# Fitting a nanobody to an ABM domain, mutation by mutation

The surface this nanobody covers has three parts: a helix bearing polar and charged side chains, strands with exposed tyrosines and a leucine, and a loop rich in aspartate. It belongs to an ABM domain-containing protein from Paucilactobacillus.

Target sequence, possibly one domain of the protein: MISIANQLNVTFGSKDLLTQYISNYPERSFKLLQSNNDPDDLQYQLIDVSNEPSIFKYGKSFSIIESSGSDELRGLFNFTFFKLNNDQIKSFVALTKLKIFDNSEKPFLRALLLKDNNNINEYILLTLWATNYDLDHWRDSTSYQAIFSSLVNPITPSYSNVYYPAT

Starting nanobody: EVQLVESGGGLVQPGGSLRLSCAASGFTFRRYFMAWFRQAPGKEREFVAESFTEDYPGYGASVVGRFTMSRDDSKNTVYLQMNSLRAEDTAVYYCAAKRNTRYFRSKYYWGQGTLVTVSS

Predicted starting complex, target first:
Amino acid sequence: MISIANQLNVTFGSKDLLTQYISNYPERSFKLLQSNNDPDDLQYQLIDVSNEPSIFKYGKSFSIIESSGSDELRGLFNFTFFKLNNDQIKSFVALTKLKIFDNSEKPFLRALLLKDNNNINEYILLTLWATNYDLDHWRDSTSYQAIFSSLVNPITPSYSNVYYPAT
Amino acid sequence: EVQLVESGGGLVQPGGSLRLSCAASGFTFRRYFMAWFRQAPGKEREFVAESFTEDYPGYGASVVGRFTMSRDDSKNTVYLQMNSLRAEDTAVYYCAAKRNTRYFRSKYYWGQGTLVTVSS
Repeated sequence: MISIANQLNVTFGSKDLLTQYISNYPERSFKLLQSNNDPDDLQYQLIDVSNEPSIFKYGKSFSIIESSGSDELRGLFNFTFFKLNNDQIKSFVALTKLKIFDNSEKPFLRALLLKDNNNINEYILLTLWATNYDLDHWRDSTSYQAIFSSLVNPITPSYSNVYYPAT
Repeated sequence: EVQLVESGGGLVQPGGSLRLSCAASGFTFRRYFMAWFRQAPGKEREFVAESFTEDYPGYGASVVGRFTMSRDDSKNTVYLQMNSLRAEDTAVYYCAAKRNTRYFRSKYYWGQGTLVTVSS
């Protein structure tokens, strides 16, 4: 049931194109992000946290199925991508909930588990951090590592990108 | 060859100030996450400060408000301005660098360190 579920919409593009979205839709709650990672065509992304249907011409929409921490969108944004086998989905969601969202220790500023609305096997774990050092320390934790060790024979290895607010 | 060379360490009185520098070479500086760590005798290495970009510094709790990290990508150099120094700031200070990459297991490259002694 998603009638009350929060939605996060995402698109990528040039800074100029994404800035036009912000100017053209001032009623939306956007966050413009940038990264120094390659490849260049993924250097900028615009996330829409208005909890409204997407207005992006090209992009993806996600259902927020778990949330923890502050409701602020600040700090370093770590997007960890998962493409799962069908038989991994339930255990992945359950273990992630147990180790991150139901955990009393909250080293992140915010954490969100995002389910792709159009690709049932694709998830993003979005975590927000005050420092990259805290993120790196958390990546070495048993809680974080347990999630990855549970994904025996994944379709693709998970990976992550770090973004930070653009001006 | 990646090289990180710290300088600026020395003896300073409590309440004083000191500025550390770290000259970097052998890599594309703007693609690297830069940091300062410190290690006091008999203690584990402690995070001090980081710079993801020129505009995005971060600090450990023990130094926030007193230390300022900056980076100059045009000079391949990072700085640590240390103000209101205390005896517990006495340590060997290390410059560190790691690639900003998709991989979770990127490792730091380390400098040789510079000694800061805060003593009356």

All structures and binding effects here come from computed models of the complex, not measurements. Each candidate mutates the best design so far within the nanobody's binding loops, CDR1 to CDR3. Numbering runs sequentially along each chain, and target residues are labelled as such.

## Candidate 1: F52M/G58R/Y108Q

In CDR2, F52 rests against target L76, V162 and Y164, and G58 grazes target T131. In CDR3, Y108 brushes target D136.

Computed binding holds level, so the starting design stays. M52 loses target L76, R58 hydrogen-bonds to the backbone of target A130, and Q108 makes no lasting contact. These changes may offset one another.

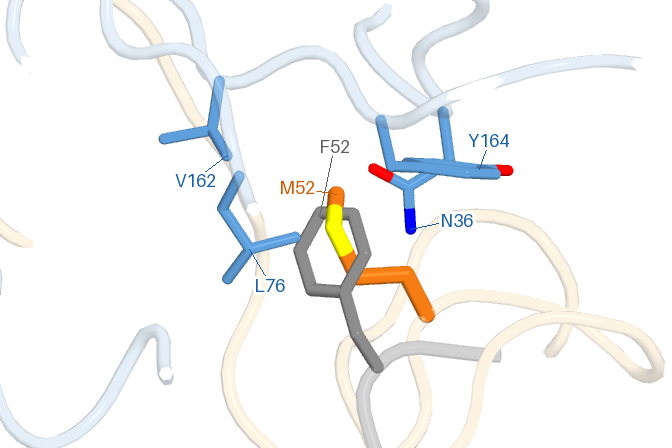
F52M with target N36, L76, V162 and Y164, showing the old side chain in gray, the new in orange and the target in blue. In every panel, a dashed line is a polar contact in that particular model; the text follows the consensus of the predictions, so the two can differ.

## Candidate 2: R31Y/R102H

R31 in CDR1 skims target N36 and N37. R102 in CDR3 lies against target Y159 and N161, hydrogen-bonding to the latter.

Predicted affinity hardly moves, and neither mutation is kept. H102 retains only its packing against target N161, while Y31 settles on target N36 and P39, possibly compensating.

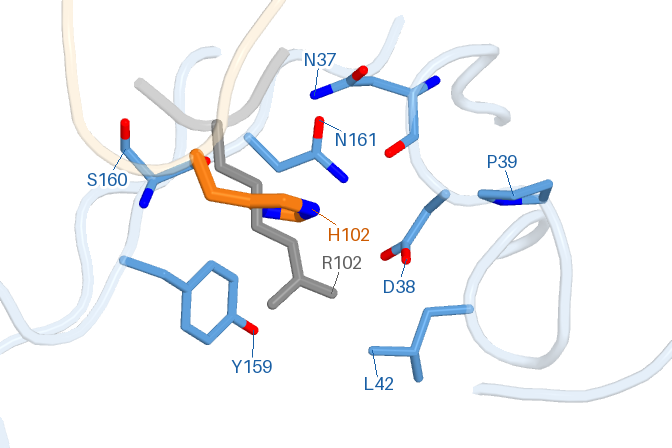
R102H among target N37, D38, P39, L42 and Y159 to N161.

## Candidate 3: R30K/F33Y

Both positions lie in CDR1, where R30 grazes target N36 and F33 leans on target N132.

The pair is expected to enhance affinity and gives the best design so far. K30 has no stable partner and Y33 still meets target N132, so the contacts leave the gain unexplained.

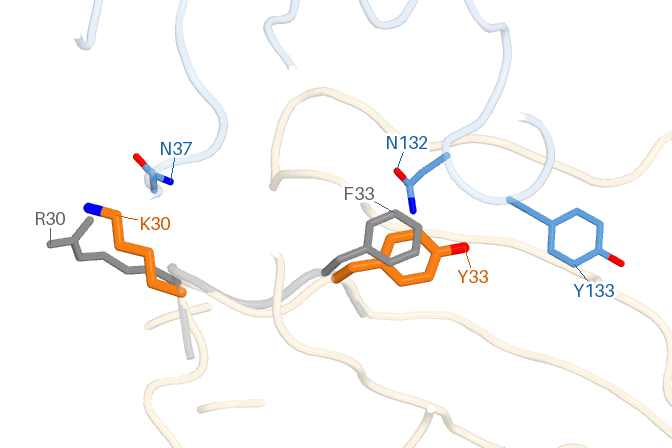
F33Y and R30K with target N37, N132 and Y133.

## Candidate 4: K30R/Y33K/R102G

K30 is free of the target, Y33 touches target N132, and R102 covers target Y159 and N161.

Computed binding goes down sharply. R30 stays unengaged, and K33 gains a hydrogen bond to target N132 and a salt bridge to target D136, but G102 only skims the surface. Losing the side chain at 102 is a plausible cause, though the lysine may contribute.

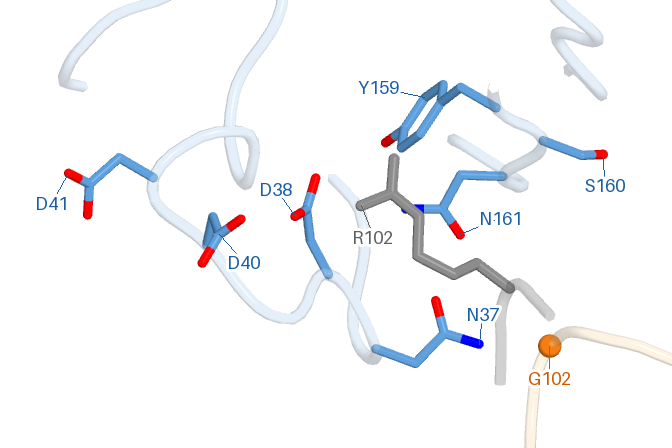
R102G with target N37, D38, D40, D41 and Y159 to N161.

## Candidate 5: Y56I/R102I/R105F

Y56 in CDR2 spans target G75, L76, Y164 and P165. In CDR3, R102 covers target Y159 and N161, while R105 lies along target R139 and pairs with target D140.

The result is a large predicted loss. I56 keeps only target L76 and Y164, I102 makes glancing contacts, and F105 disengages. Nanobody Y103 also leaves target Y159. With several sites disturbed, no single mutation can be blamed.

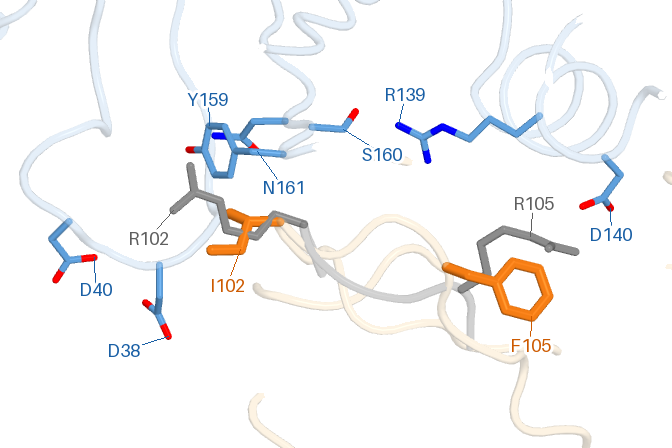
R102I and R105F with target D38, D40, R139, D140 and Y159 to N161.

## Candidate 6: R31K/F52E

R31 touches target P39, and F52 nestles among target L76, N132, V162 and Y164.

This candidate is less likely to bind, by the model. K31 loses its contact, and E52 holds only target Y164, with a hydrogen bond. A carboxylate probably suits this largely nonpolar patch poorly.

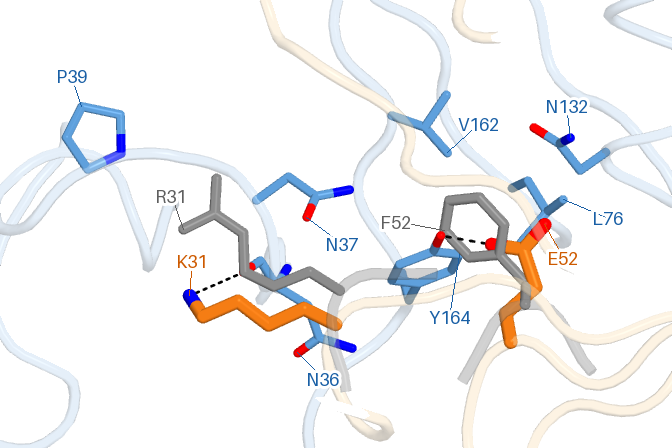
F52E and R31K with target residues including P39, L76, N132, V162 and Y164.

## Candidate 7: F52M/T53S/T101S

F52 occupies that same patch, its neighbour T53 touches target Y164, and T101 in CDR3 has no regular partner.

Computed binding goes up, and all three mutations carry forward. M52 contacts target L76 and N132, and its backbone hydrogen-bonds to target N36. S101 remains free. S53 adds a hydrogen bond to target Y164, which may help, since F52M with other partners brought no gain in candidate 1.

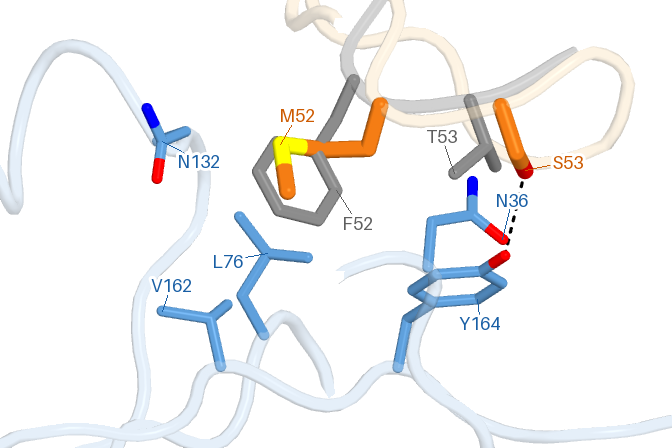
F52M and T53S with target N36, L76, N132, V162 and Y164.

## Candidate 8: Y33F/E50Y/N100W

Y33 touches target N132, and N100 in CDR3 touches target N37. E50 in CDR2 hydrogen-bonds to the backbone of target N132 and Y133.

These mutations are expected to reduce affinity greatly. F33 keeps its contact, W100 moves to target V162, and Y50 bonds to the backbone of target A130 instead. Glutamate suits the exposed backbone NH groups at the start of a helix, and tyrosine probably cannot replace it there.

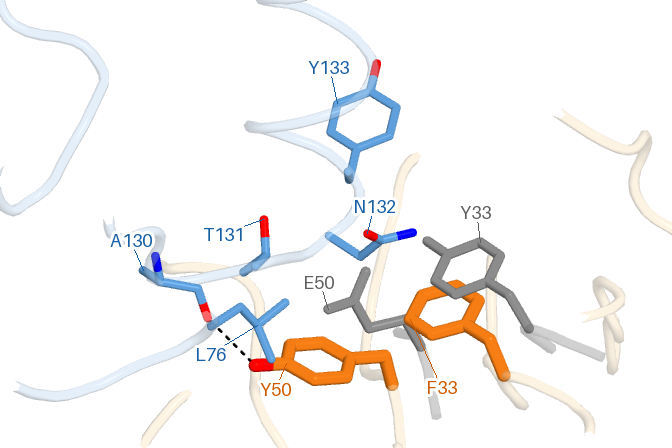
E50Y and Y33F with target L76 and A130 to Y133.

## Candidate 9: G58T/Y103I

G58 just reaches target T131, while Y103 in CDR3 rests on target Y159.

By the model, binding becomes far less likely. T58 presses against target T131, but I103 scarcely reaches target Y159, and M52 leaves target N132. Either the missing ring or the loss of glycine's flexibility could be responsible.

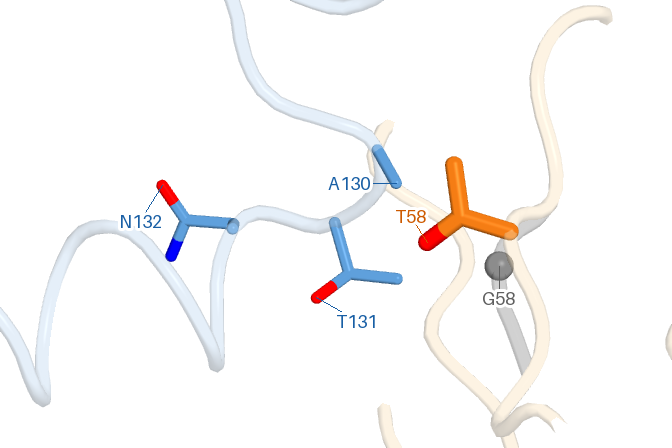
G58T beside target A130, T131 and N132.

## Candidate 10: Y56F/Y103W

Y56 covers target L76, Y164 and P165 and hydrogen-bonds to the backbone of target G75. Y103 meets target Y159.

Predicted binding is essentially unchanged, so candidate 7 stands. Both new rings preserve the packing, although F56 gives up the hydrogen bond. The aromatic surface seems to matter more than the hydroxyl at both positions.

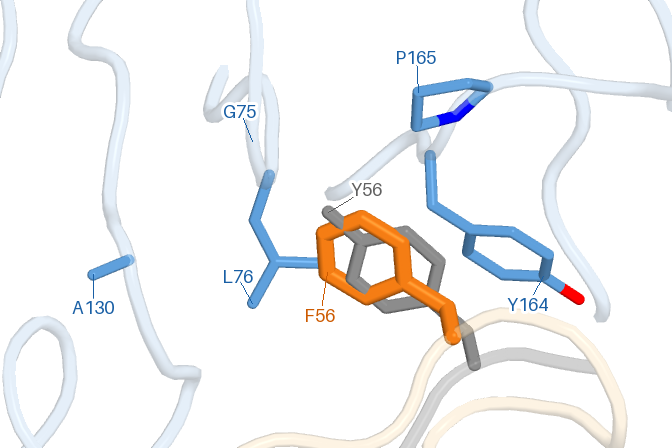
Y56F with target G75, L76, A130, Y164 and P165.

## Candidate 11: R31Y/Y33S

R31 sits against target P39, and Y33 against target N132.

The model shows neither gain nor loss, and the pair is set aside. S33 keeps only faint contact, while Y31 spreads over target N37, D38 and D40. Nanobody N100 and R102 gain hydrogen bonds to that loop's backbone, perhaps making up the difference.

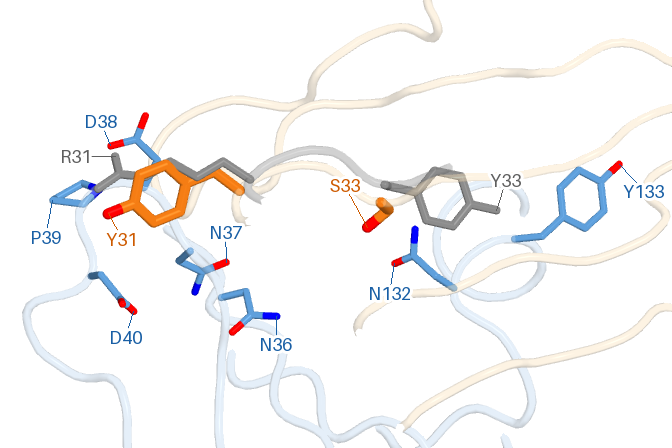
R31Y and Y33S with target N36 to D40, N132 and Y133.

## Candidate 12: F29S/M52I

F29 in CDR1 makes no consistent target contact. M52 touches target L76 and N132, with a backbone hydrogen bond to target N36.

A predicted gain makes this the best design so far. I52 lacks that bond but adds target Y164, and S29 stays free. Backbone hydrogen bonds appear from K30 to target N36, and from N100 and R102 to target D38. Isoleucine may fit more snugly, or S29 may let the loops resettle.

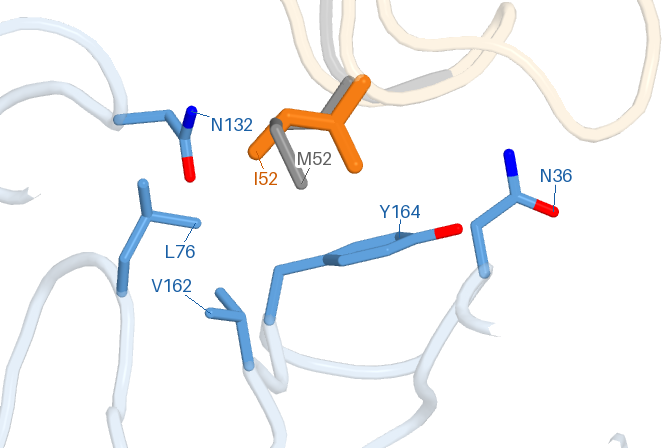
M52I among target N36, L76, N132, V162 and Y164.

## Candidate 13: Y33L/Y59L

Y33 leans on target N132, and Y59 in CDR2 brushes target T131.

Expected affinity stays about the same, and neither mutation is adopted. Each leucine reproduces its predecessor's contact, though I52 loses target N132. Neither position appears to need a ring.

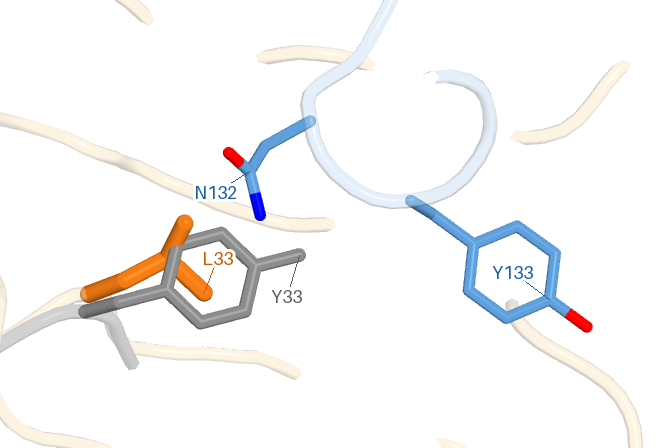
Y33L beside target N132 and Y133.

## Candidate 14: S53N/Y56A/Y103Q

S53 touches target Y164, Y56 covers target G75, L76, Y164 and P165, and Y103 meets target P39 and Y159.

Computed binding falls steeply. N53 hydrogen-bonds to target Y164, but A56 and Q103 lose their hold, and the backbone bonds to target N36 and D38 vanish. Removing both rings is the likeliest explanation.

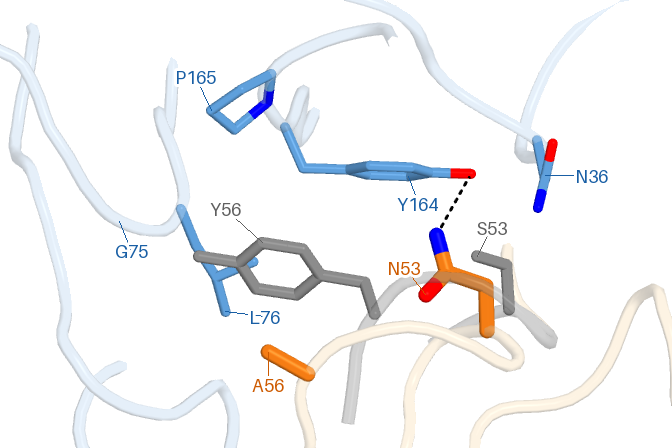
Y56A and S53N with target N36, G75, L76, Y164 and P165.

## Candidate 15: Y32R/E50I/Y56F

Y32 in CDR1 grazes target N36, E50 grips the backbone of target N132 and Y133, and Y56 covers the patch around target L76.

The predicted loss is large, and the nanobody docks differently. F56 now lies on target V10, F12, G59 and K60, while R32 and I50 hardly engage. Since candidate 10 tolerated Y56F, suspicion falls on losing E50, although Y32R could also matter.

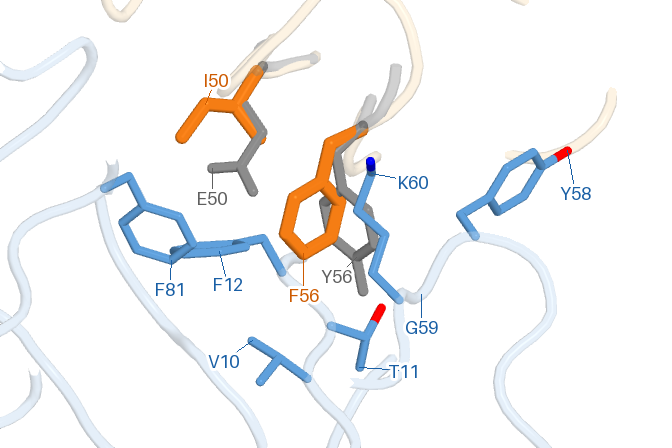
Y56F and E50I, with the old binder laid onto the new pose, near target V10 to F12, Y58 to K60 and F81.

## Candidate 16: Y33H/I52L

Y33 contacts target N132, and I52 contacts target L76, N132 and Y164.

The prediction is roughly a tie, leaving candidate 12 in place. H33 still meets target N132. L52 keeps target L76 and Y164 and adds a backbone hydrogen bond to target N36, suggesting the patch accepts several nonpolar shapes.

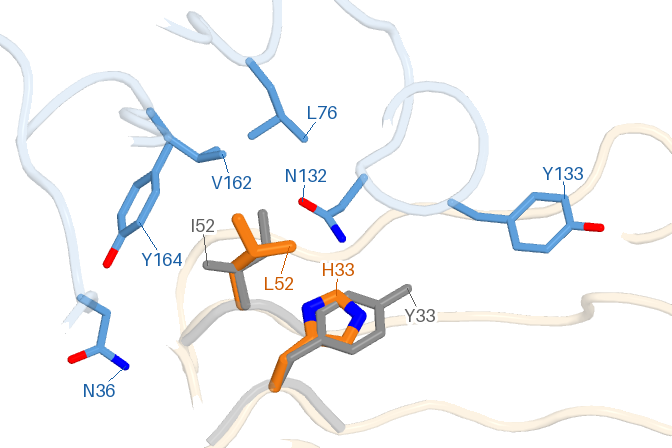
I52L and Y33H with target N36, L76, N132, Y133, V162 and Y164.

## Candidate 17: Y32D/R105Y

Y32 lightly touches target N36. R105 forms salt bridges with target D136 and D140, despite the nearby positive charge of target R139.

The pair is expected to reduce affinity. Neither new residue holds the target, and N100 and R102 lose their backbone bonds to target D38, though R102 gains a hydrogen bond to target N161. The missing salt bridges probably matter, and the acidic loop may also repel D32.

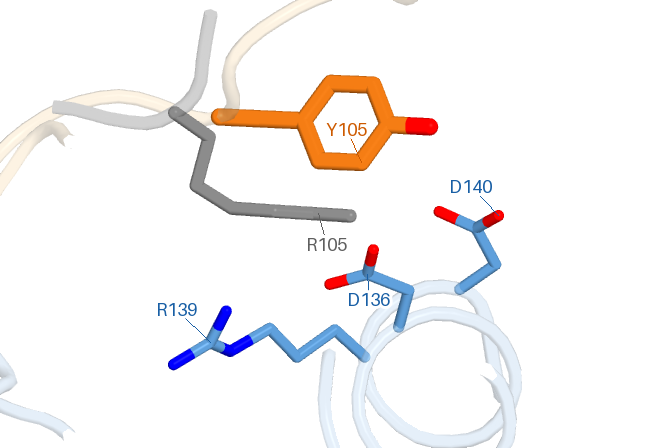
R105Y with target D136, R139 and D140.

## What this target wants from a binder

Candidate 12 is the best design overall. It carries F29S/R30K/F33Y/F52I/T53S/T101S, has a confidently predicted interface, and is far more likely to bind than the start, by the model.

Final nanobody: EVQLVESGGGLVQPGGSLRLSCAASGFTSKRYYMAWFRQAPGKEREFVAESISEDYPGYGASVVGRFTMSRDDSKNTVYLQMNSLRAEDTAVYYCAAKRNSRYFRSKYYWGQGTLVTVSS

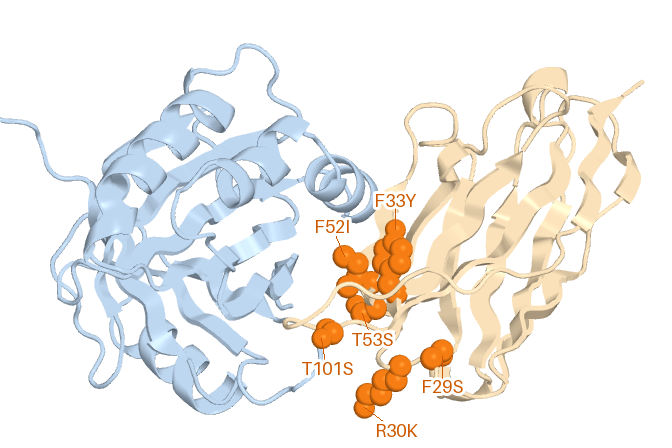
The final complex, with the target in pale blue, the nanobody in pale orange and side chains that differ from the start as orange spheres.

At the helix, the predictions favor a glutamate at nanobody position 50 to bond with the backbone of target N132 and Y133, and an arginine at 105 for target D136 and D140. K98 also pairs with target D136, and framework F37 and F47 flank target Y133, though these three were never varied.

On the strands, they favor a nonpolar residue at 52, such as isoleucine or leucine, and an aromatic ring at 56, both facing target L76 and Y164. Another ring at 103 suits target Y159, and arginine or histidine at 102 suits target N161. The acidic loop is held by backbone hydrogen bonds and by salt bridges from R31 and R102. Position 33 accepts varied uncharged side chains.

The predictions argue against replacing E50 or R105 with hydrophobic or aromatic residues, putting an acid at 52, removing the rings at 56 and 103, or placing glycine or isoleucine at 102. Because every candidate combines mutations, these preferences remain inferences from recurring patterns.